Mutations in a nanobody directed at Bradyrhizobium canariense multiubiquitin

The target was multiubiquitin from Bradyrhizobium canariense.

Target sequence: MNVSVADRSGPAEIFELEIEGRAVAWGHPTITTEEIARLGGWDPAQGVIMVDRENTERTLNPGERIEIKPGLGFGKRIRWKRG

Starting nanobody, numbered sequentially along the chain: QVQLQESGGGLVQPGGSLRLSCAASGSISSISAMGWYRQDPGKGRELVALIYTNGFPSYAGSVKGRFTISRDNAKNTVYLEMSSLKPEDTAVYYCNAVRLSASGRFEFFWGQGTQVTVSS

A model of the two together, with the target as the first chain:
Amino acid sequence: MNVSVADRSGPAEIFELEIEGRAVAWGHPTITTEEIARLGGWDPAQGVIMVDRENTERTLNPGERIEIKPGLGFGKRIRWKRG
Amino acid sequence: QVQLQESGGGLVQPGGSLRLSCAASGSISSISAMGWYRQDPGKGRELVALIYTNGFPSYAGSVKGRFTISRDNAKNTVYLEMSSLKPEDTAVYYCNAVRLSASGRFEFFWGQGTQVTVSS
């Protein structure tokens, strides 16, 4: 009988992402625009916005690879944004 | 508590195939991802594959194109189809489940491990 015990330390090389305000565990130090969209559950063609610790927003390029760092957030690009 | 039951390891020749299974039970409703890590003696565990509840898989570069992860939600079971096996794939394979607690912290659960040996 195999019983698993919770391990709060996590395995080596688990990274935390924030996508649409939700924490997501990711097993690589980098992630692409398309991977972010699919983890978040939307079509990559919609696009991805990245927000840094200084609240600077930018739209990621197709195929761009991002190094995961604390303080980055990601979200769906809104195509008819005003402002 | 989450219990993980692994099976399917063994000895296989280079170029061969194996299928690993991992069934989850217990407090499983908040599991956000499941998959496998592997470990050689004296080395750290490395990611092999994860599959998220929305069906999205993620693979280590060294196995992409050769391994396929899938899940059967009705059985709370994930499968790793391993093909074109190489001696470098020899390792203990550990099932892993990731749960997001109510406090927003990740919890990680591990199986006991199953040996995969690829040798001529």

Every structure, gain and loss described here was computed rather than measured.

Step 1. Phe106Leu, in the binder's CDR3, came out far ahead in the prediction. Both side chains lay against target strand residues Glu16, Ala23, Val24 and Ala25, so the smaller leucine may simply have fitted this patch better. The binder shifted, bringing its Arg45 and Trp110 against target Ala12 and its Val98 against target Ala25. It gave up the backbone hydrogen bond from its Phe108 to target Asp7, along with contacts at target Ala6 and Pro11. This variant became the parent.

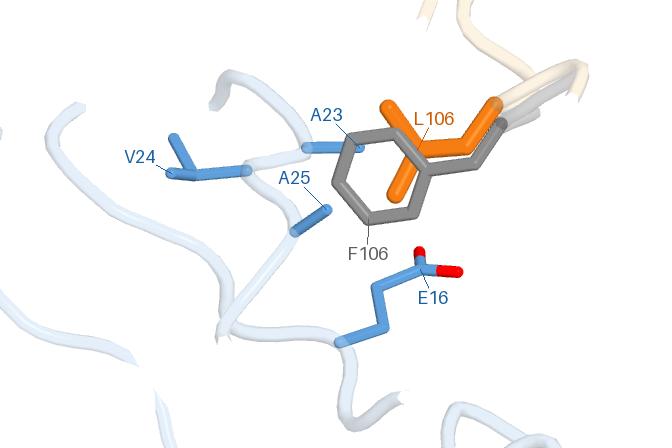
Phe106Leu, with the old binder overlaid on the new pose, the old side chain gray, the new one orange and target Glu16, Ala23, Val24 and Ala25 blue. Only one of the repeated predictions is pictured each time, with dashes for its possible hydrogen bonds; the text counts only contacts that most of the models share.

Step 2. Leu106Glu scored far below the parent, and leucine was kept. The variant could not be placed reliably on the target. A carboxylate here would probably be repelled by target Glu16 and poorly solvated against the nonpolar Ala23, Val24 and Ala25.

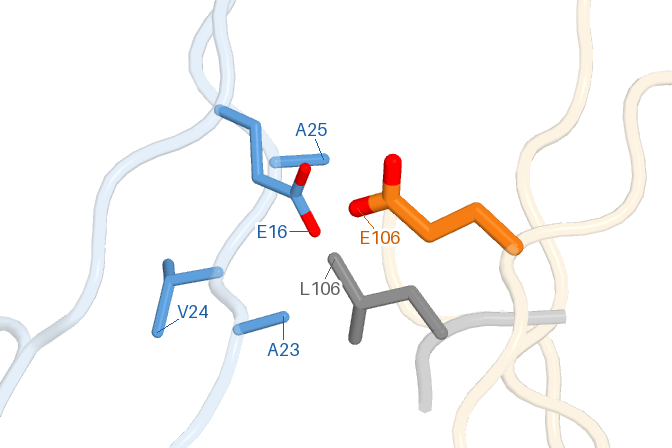
Leu106Glu beside target Glu16, Ala23, Val24 and Ala25.

Step 3. Tyr59Asp, Leu106Ala and Phe108Gly together were far inferior by the score and were dropped. In the parent, the backbone of Tyr59 hydrogen-bonded to target His28, and Phe108 rested on target Ile14 and Ala25. No dependable complex emerged, plausibly because two CDR3 positions lost most of their nonpolar surface at once.

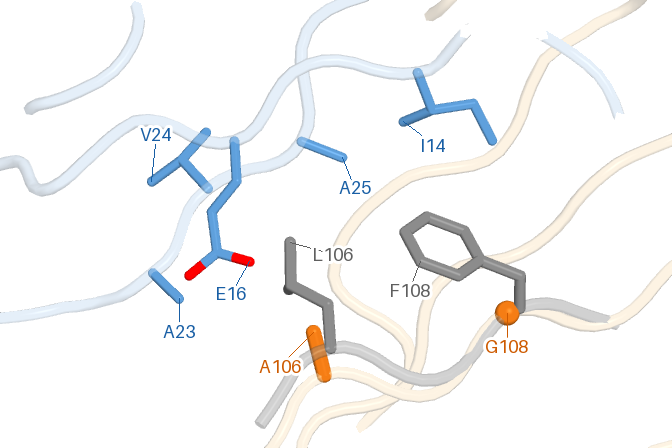
Leu106Ala and Phe108Gly, overlaid on the parent's pose, with target Ile14, Glu16 and Ala23 to Ala25.

Step 4. Ser58His, Ala102Pro and Phe108Tyr scored above the parent. Binder Tyr108 stayed against target Ile14 and added a hydrogen bond to Glu16, presumably through its new hydroxyl. In CDR2, His58 touched target Trp26 as serine had, but hydrogen-bonded to the Gly27 backbone instead of His28. Binder Leu47 and Tyr59 also lost their contacts with target His28, while position 102 made no persistent contact before or after. The gain could not be assigned to one mutation, and all three passed into the new parent.

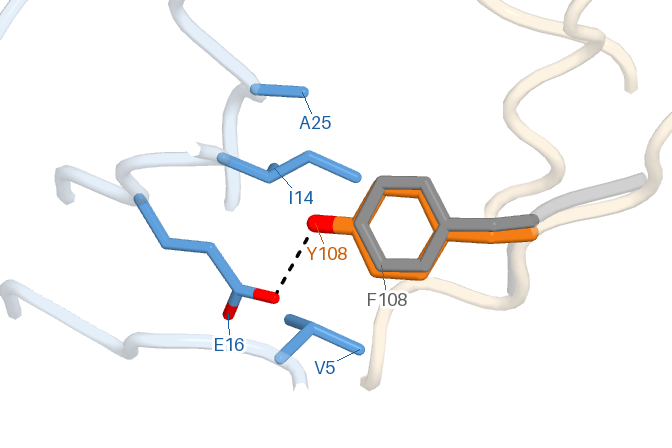
Phe108Tyr among target Val5, Ile14, Glu16 and Ala25.

Step 5. Asn54Val, in CDR2, was expected to hurt greatly and was not kept. The asparagine had hydrogen-bonded to the backbone of Arg38 in a target helix, whereas valine found no stable partner. Its side chain has no polar group, so the missing bond was the likely cause.

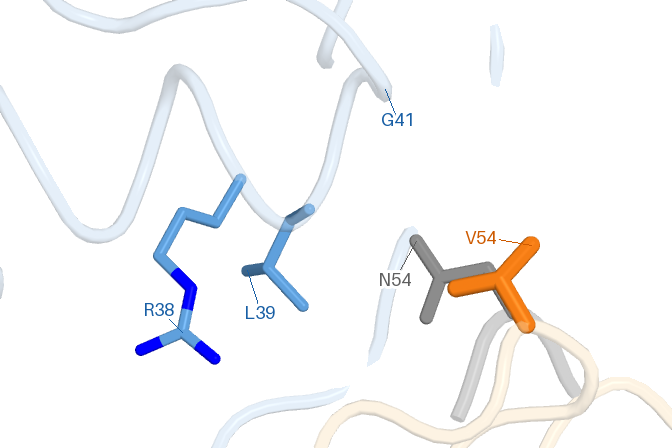
Asn54Val near target Arg38, Leu39 and Gly41.

Step 6. Leu106Phe, restoring the starting residue, came out far behind, so leucine stayed. Its contacts with target Glu16 and Ala23 to Ala25 gave way to an uncertain placement. As in step 1, this patch appeared to suit a branched aliphatic side chain better than a ring.

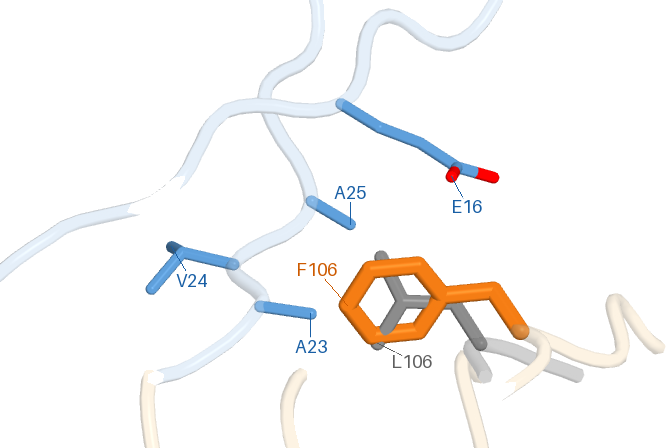
Leu106Phe with target Glu16, Ala23, Val24 and Ala25.

Step 7. The combination of Phe56Ile, Leu100Met and Tyr108His scored far below the parent and was discarded. Binder Phe56 had lain against target Trp26, Glu35, Arg38 and Leu39, while binder Leu100 only grazed target Ala23. The new complex was too uncertain to interpret, although smaller side chains at 56 and 108 may have covered the target less well.

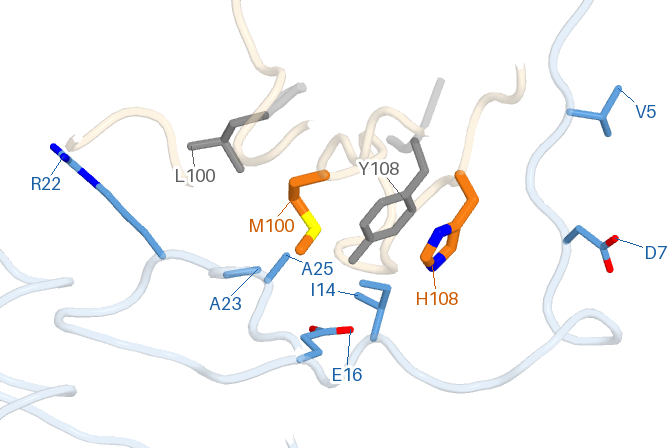
Tyr108His and Leu100Met near target Ile14, Glu16, Ala23 and Ala25.

Step 8. Val98Lys, Gly104Gln and Tyr108Lys, all in CDR3, fell far behind in the prediction, leaving the parent unchanged. Val98 had contacted target Ala25, Gly104 had brushed target Ala23, and Tyr108 had engaged target Ile14 and Glu16. No clear binding mode remained. Placing two charges against largely nonpolar surface may have cost more than any attraction to Glu16 could repay.

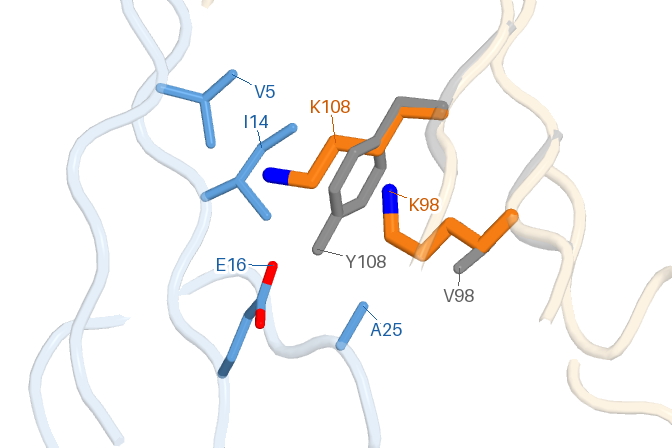
Tyr108Lys and Val98Lys, overlaid on the parent's pose, with target Val5, Ile14, Glu16 and Ala25.

Step 9. Tyr52Phe, Asn54Leu and Leu106Asn were much inferior by the score and were rejected. In the parent's CDR2, Tyr52 touched target Val24, Trp26 and Leu39 and hydrogen-bonded to the Ala25 backbone. The variant, which had no reliable placement, lacked the polar groups at 52 and 54 and put an amide at the hydrophobic position 106. Any of these changes could have contributed.

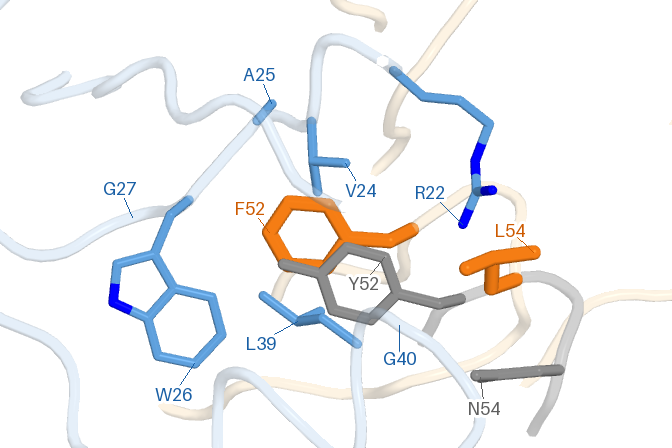
Tyr52Phe and Asn54Leu near target Val24, Ala25, Trp26 and Leu39.

Step 10. With His58Trp, Leu106Met and Tyr108Ile, the design scored far below the parent and was set aside. Its position on the target was unresolved. Isoleucine could not reproduce the tyrosine's hydrogen bond to target Glu16, and tryptophan may have been too bulky beside target Trp26 and Gly27. The effect of methionine was not isolated.

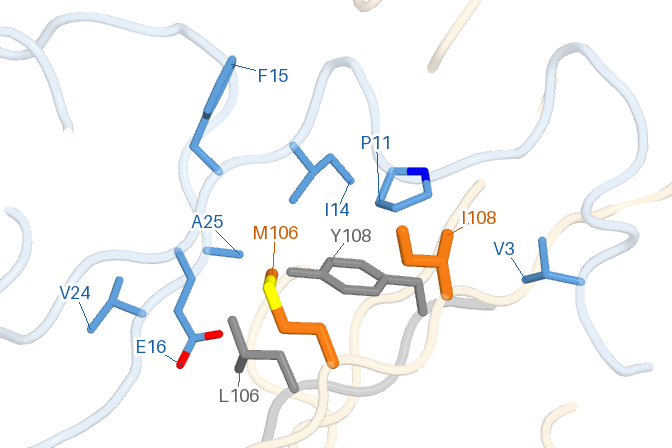
Leu106Met and Tyr108Ile with target Ile14, Glu16, Val24 and Ala25.

Step 11. Phe56Asp, Leu106Phe and Tyr108Ile were expected to hurt severely, and none was retained. No credible complex was obtained. Phe106 had already been unfavorable alone, and the other mutations removed the ring facing target Trp26 and Leu39 and the hydroxyl available to target Glu16.

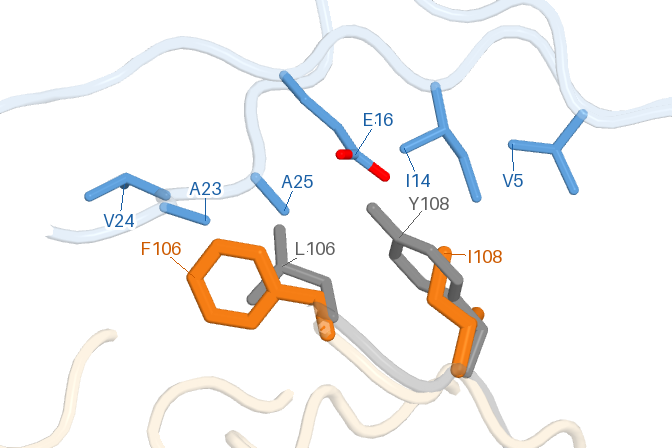
Leu106Phe and Tyr108Ile, overlaid on the parent's pose, with target Ile14, Glu16 and Ala23 to Ala25.

Step 12. Ala33Val in CDR1, with Leu100Val and Ser103Gly in CDR3, came out far behind and was not adopted. Val33 gained a marginal contact with target Ala25, position 100 lost one with target Ala23, and position 103 still had no consistent partner. These small local changes did not explain the drop. The binder also moved, however, losing the backbone hydrogen bonds from its Arg45 to target Pro11 and Glu13 and the bond from its His58 to target Gly27, which may have mattered more.

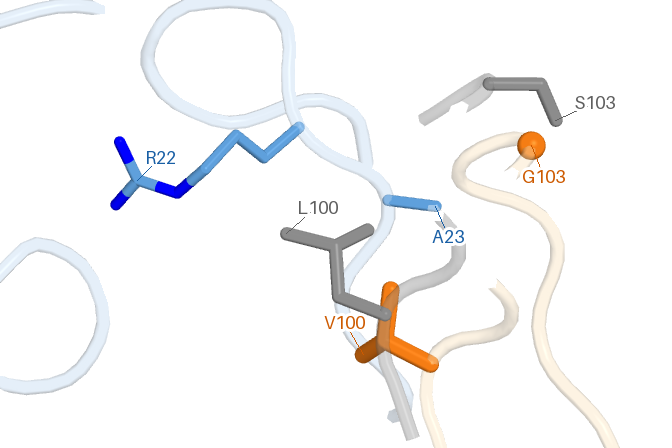
Leu100Val and Ser103Gly near target Arg22 and Ala23.

Step 13. Phe56Asp alone was far inferior to the parent by the score, so phenylalanine remained. The variant had no well-defined pose. A short, charged side chain probably could not replace the ring against target Trp26 and Leu39, and target Glu35 may have repelled it despite the nearby Arg38.

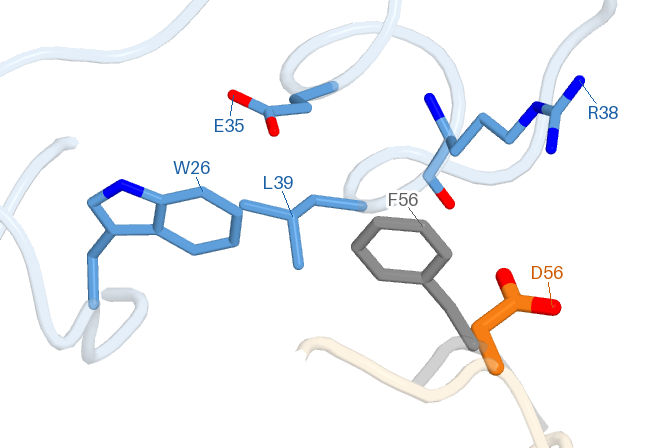
Phe56Asp, overlaid on the parent's pose, with target Trp26, Glu35, Arg38 and Leu39.

Step 14. Tyr52Val scored far below the parent and was dropped. Valine still reached target Trp26 and Leu39 but lost Val24 and the hydrogen bond to the Ala25 backbone. As the binder shifted, its Arg45 released target Pro11, Ala12 and Glu13. Binder Tyr37 and Leu47 took up contacts with that loop, apparently without compensating. The tyrosine's length and hydroxyl may therefore have helped set the overall orientation.

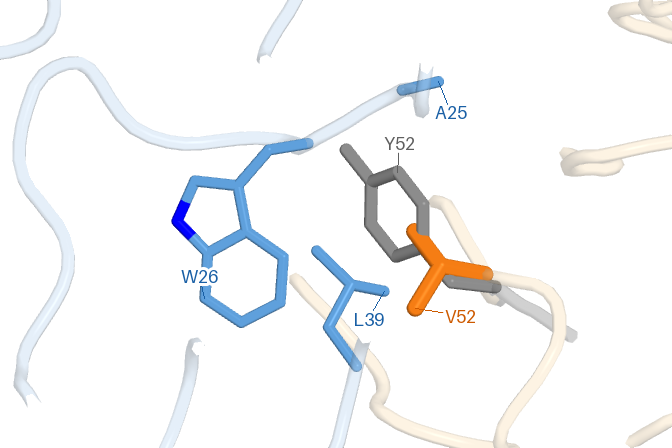
Tyr52Val, with the old binder overlaid on the new pose, beside target Ala25, Trp26 and Leu39.

Step 15. Thr53Ser, His58Ser and Leu106Phe finished far behind in the prediction, and the parent stood. Binder position 53 had no regular contact in either form, Ser58 kept target Trp26 but lacked the bond to Gly27, and Phe106 touched the same residues as leucine. In the altered pose, binder Tyr52 gained contact with target Ala25 and a bond to the Gly27 backbone, while binder Arg45 lost its hold on target Pro11 to Glu13. Phenylalanine could thus occupy the patch, though perhaps at a cost to the fit elsewhere.

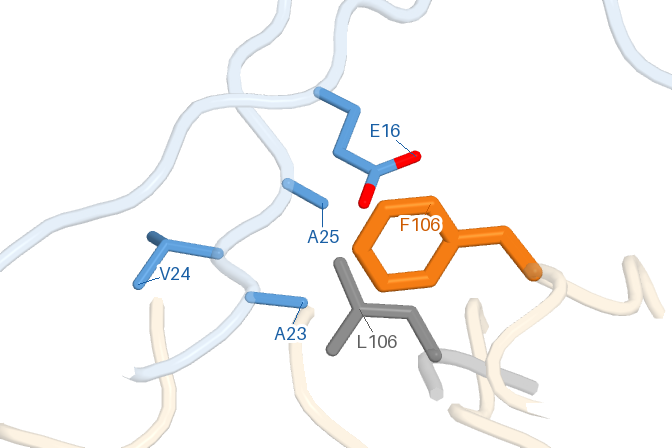
Leu106Phe against target Glu16, Ala23, Val24 and Ala25.

Step 16. Tyr52Thr, His58Tyr and Tyr108Lys were expected to hurt substantially and were not carried forward. The replaced residues had hydrogen-bonded to target Ala25, Gly27 and Glu16, respectively, and each had also supplied packing. Disturbing all three may explain why no trustworthy complex was predicted.

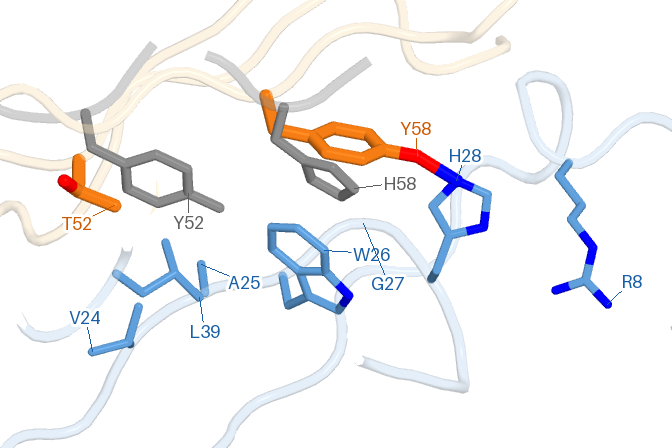
His58Tyr and Tyr52Thr with target Val24 to His28 and Leu39.

Step 17. A variant carrying Tyr52Thr, Leu106Arg and Tyr108Ser scored far below the parent and was rejected. Its placement was uncertain. Threonine and serine retain hydroxyls but were probably too short to reach target Ala25 and Glu16 as the tyrosines had. Any pairing of arginine with target Glu16 did not rescue the combination.

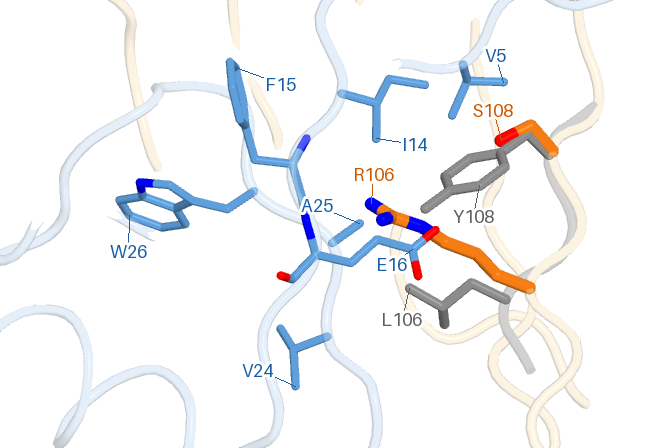
Leu106Arg and Tyr108Ser, overlaid on the parent's pose, with target Ile14, Glu16, Val24 and Ala25.

Step 18. Phe56Gly came out far behind and was discarded. It removed the side chain spanning target Trp26 and the helix residues Glu35, Arg38 and Leu39, and left no convincing pose. Since glycine adds no charge, loss of the ring was the simplest explanation shared with step 13, although added flexibility may have contributed.

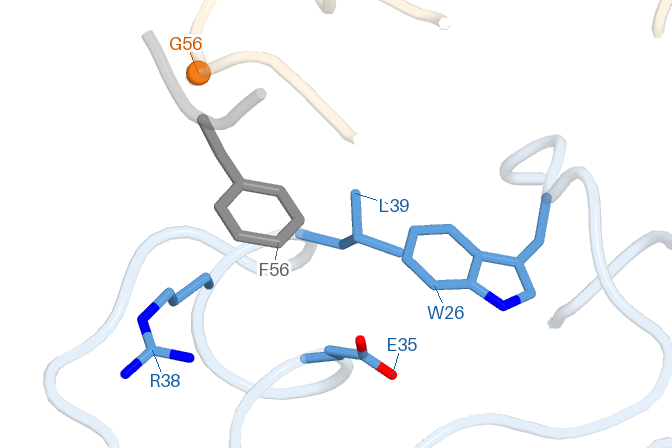
Phe56Gly beside target Trp26, Glu35, Arg38 and Leu39.

Step 19. Tyr52Phe, Leu100Asn and Leu106Asn proved far inferior by the score, and the parent was retained. The new contacts could not be established. As in step 9, the likely liabilities were the missing hydroxyl near target Ala25 and a polar residue at binder position 106, but neither was tested alone.

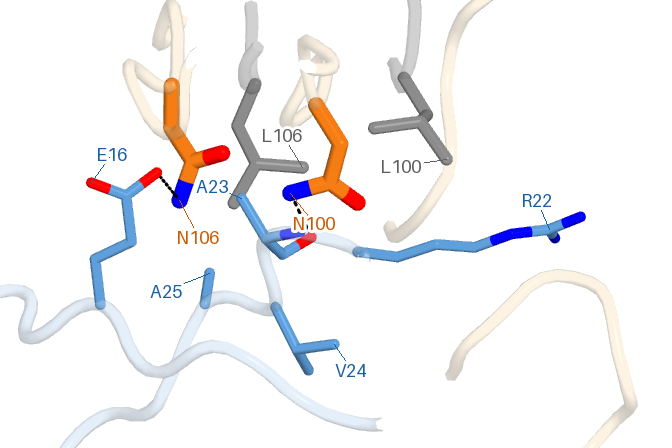
Leu106Asn and Leu100Asn with target Glu16 and Arg22 to Ala25.

The best design came from step 4. It carried Ser58His, Ala102Pro, Phe106Leu and Phe108Tyr, scored far above the start and had a confidently predicted interface.

Final sequence: QVQLQESGGGLVQPGGSLRLSCAASGSISSISAMGWYRQDPGKGRELVALIYTNGFPHYAGSVKGRFTISRDNAKNTVYLEMSSLKPEDTAVYYCNAVRLSPSGRLEYFWGQGTQVTVSS

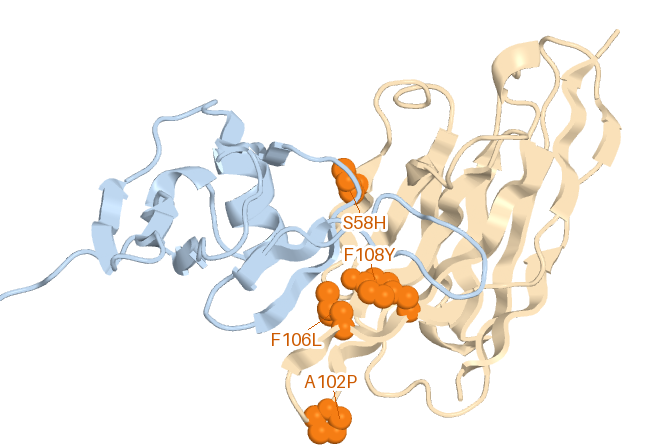
The final complex, with the target pale blue, the binder pale orange and the side chains that differ from the start as orange spheres.

In CDR3, the predictions favored leucine at 106 against target Glu16 and Ala23 to Ala25, the only gain traced to a single mutation. In CDR2, they favored an aromatic ring at 56 against target Trp26 and the helix, with Tyr52 and Asn54 hydrogen-bonding to the target backbone. Binder His58 and Tyr108, rings that both pack and hydrogen-bond, were favored as a set with Pro102. The predictions argued against phenylalanine or glutamate at 106, aspartate or glycine at 56, and valine at 52 or 54. They also disfavored variants that broke the backbone bonds between the binder's framework Arg45 and target Pro11 and Glu13, even when the mutated residues had made little contact themselves.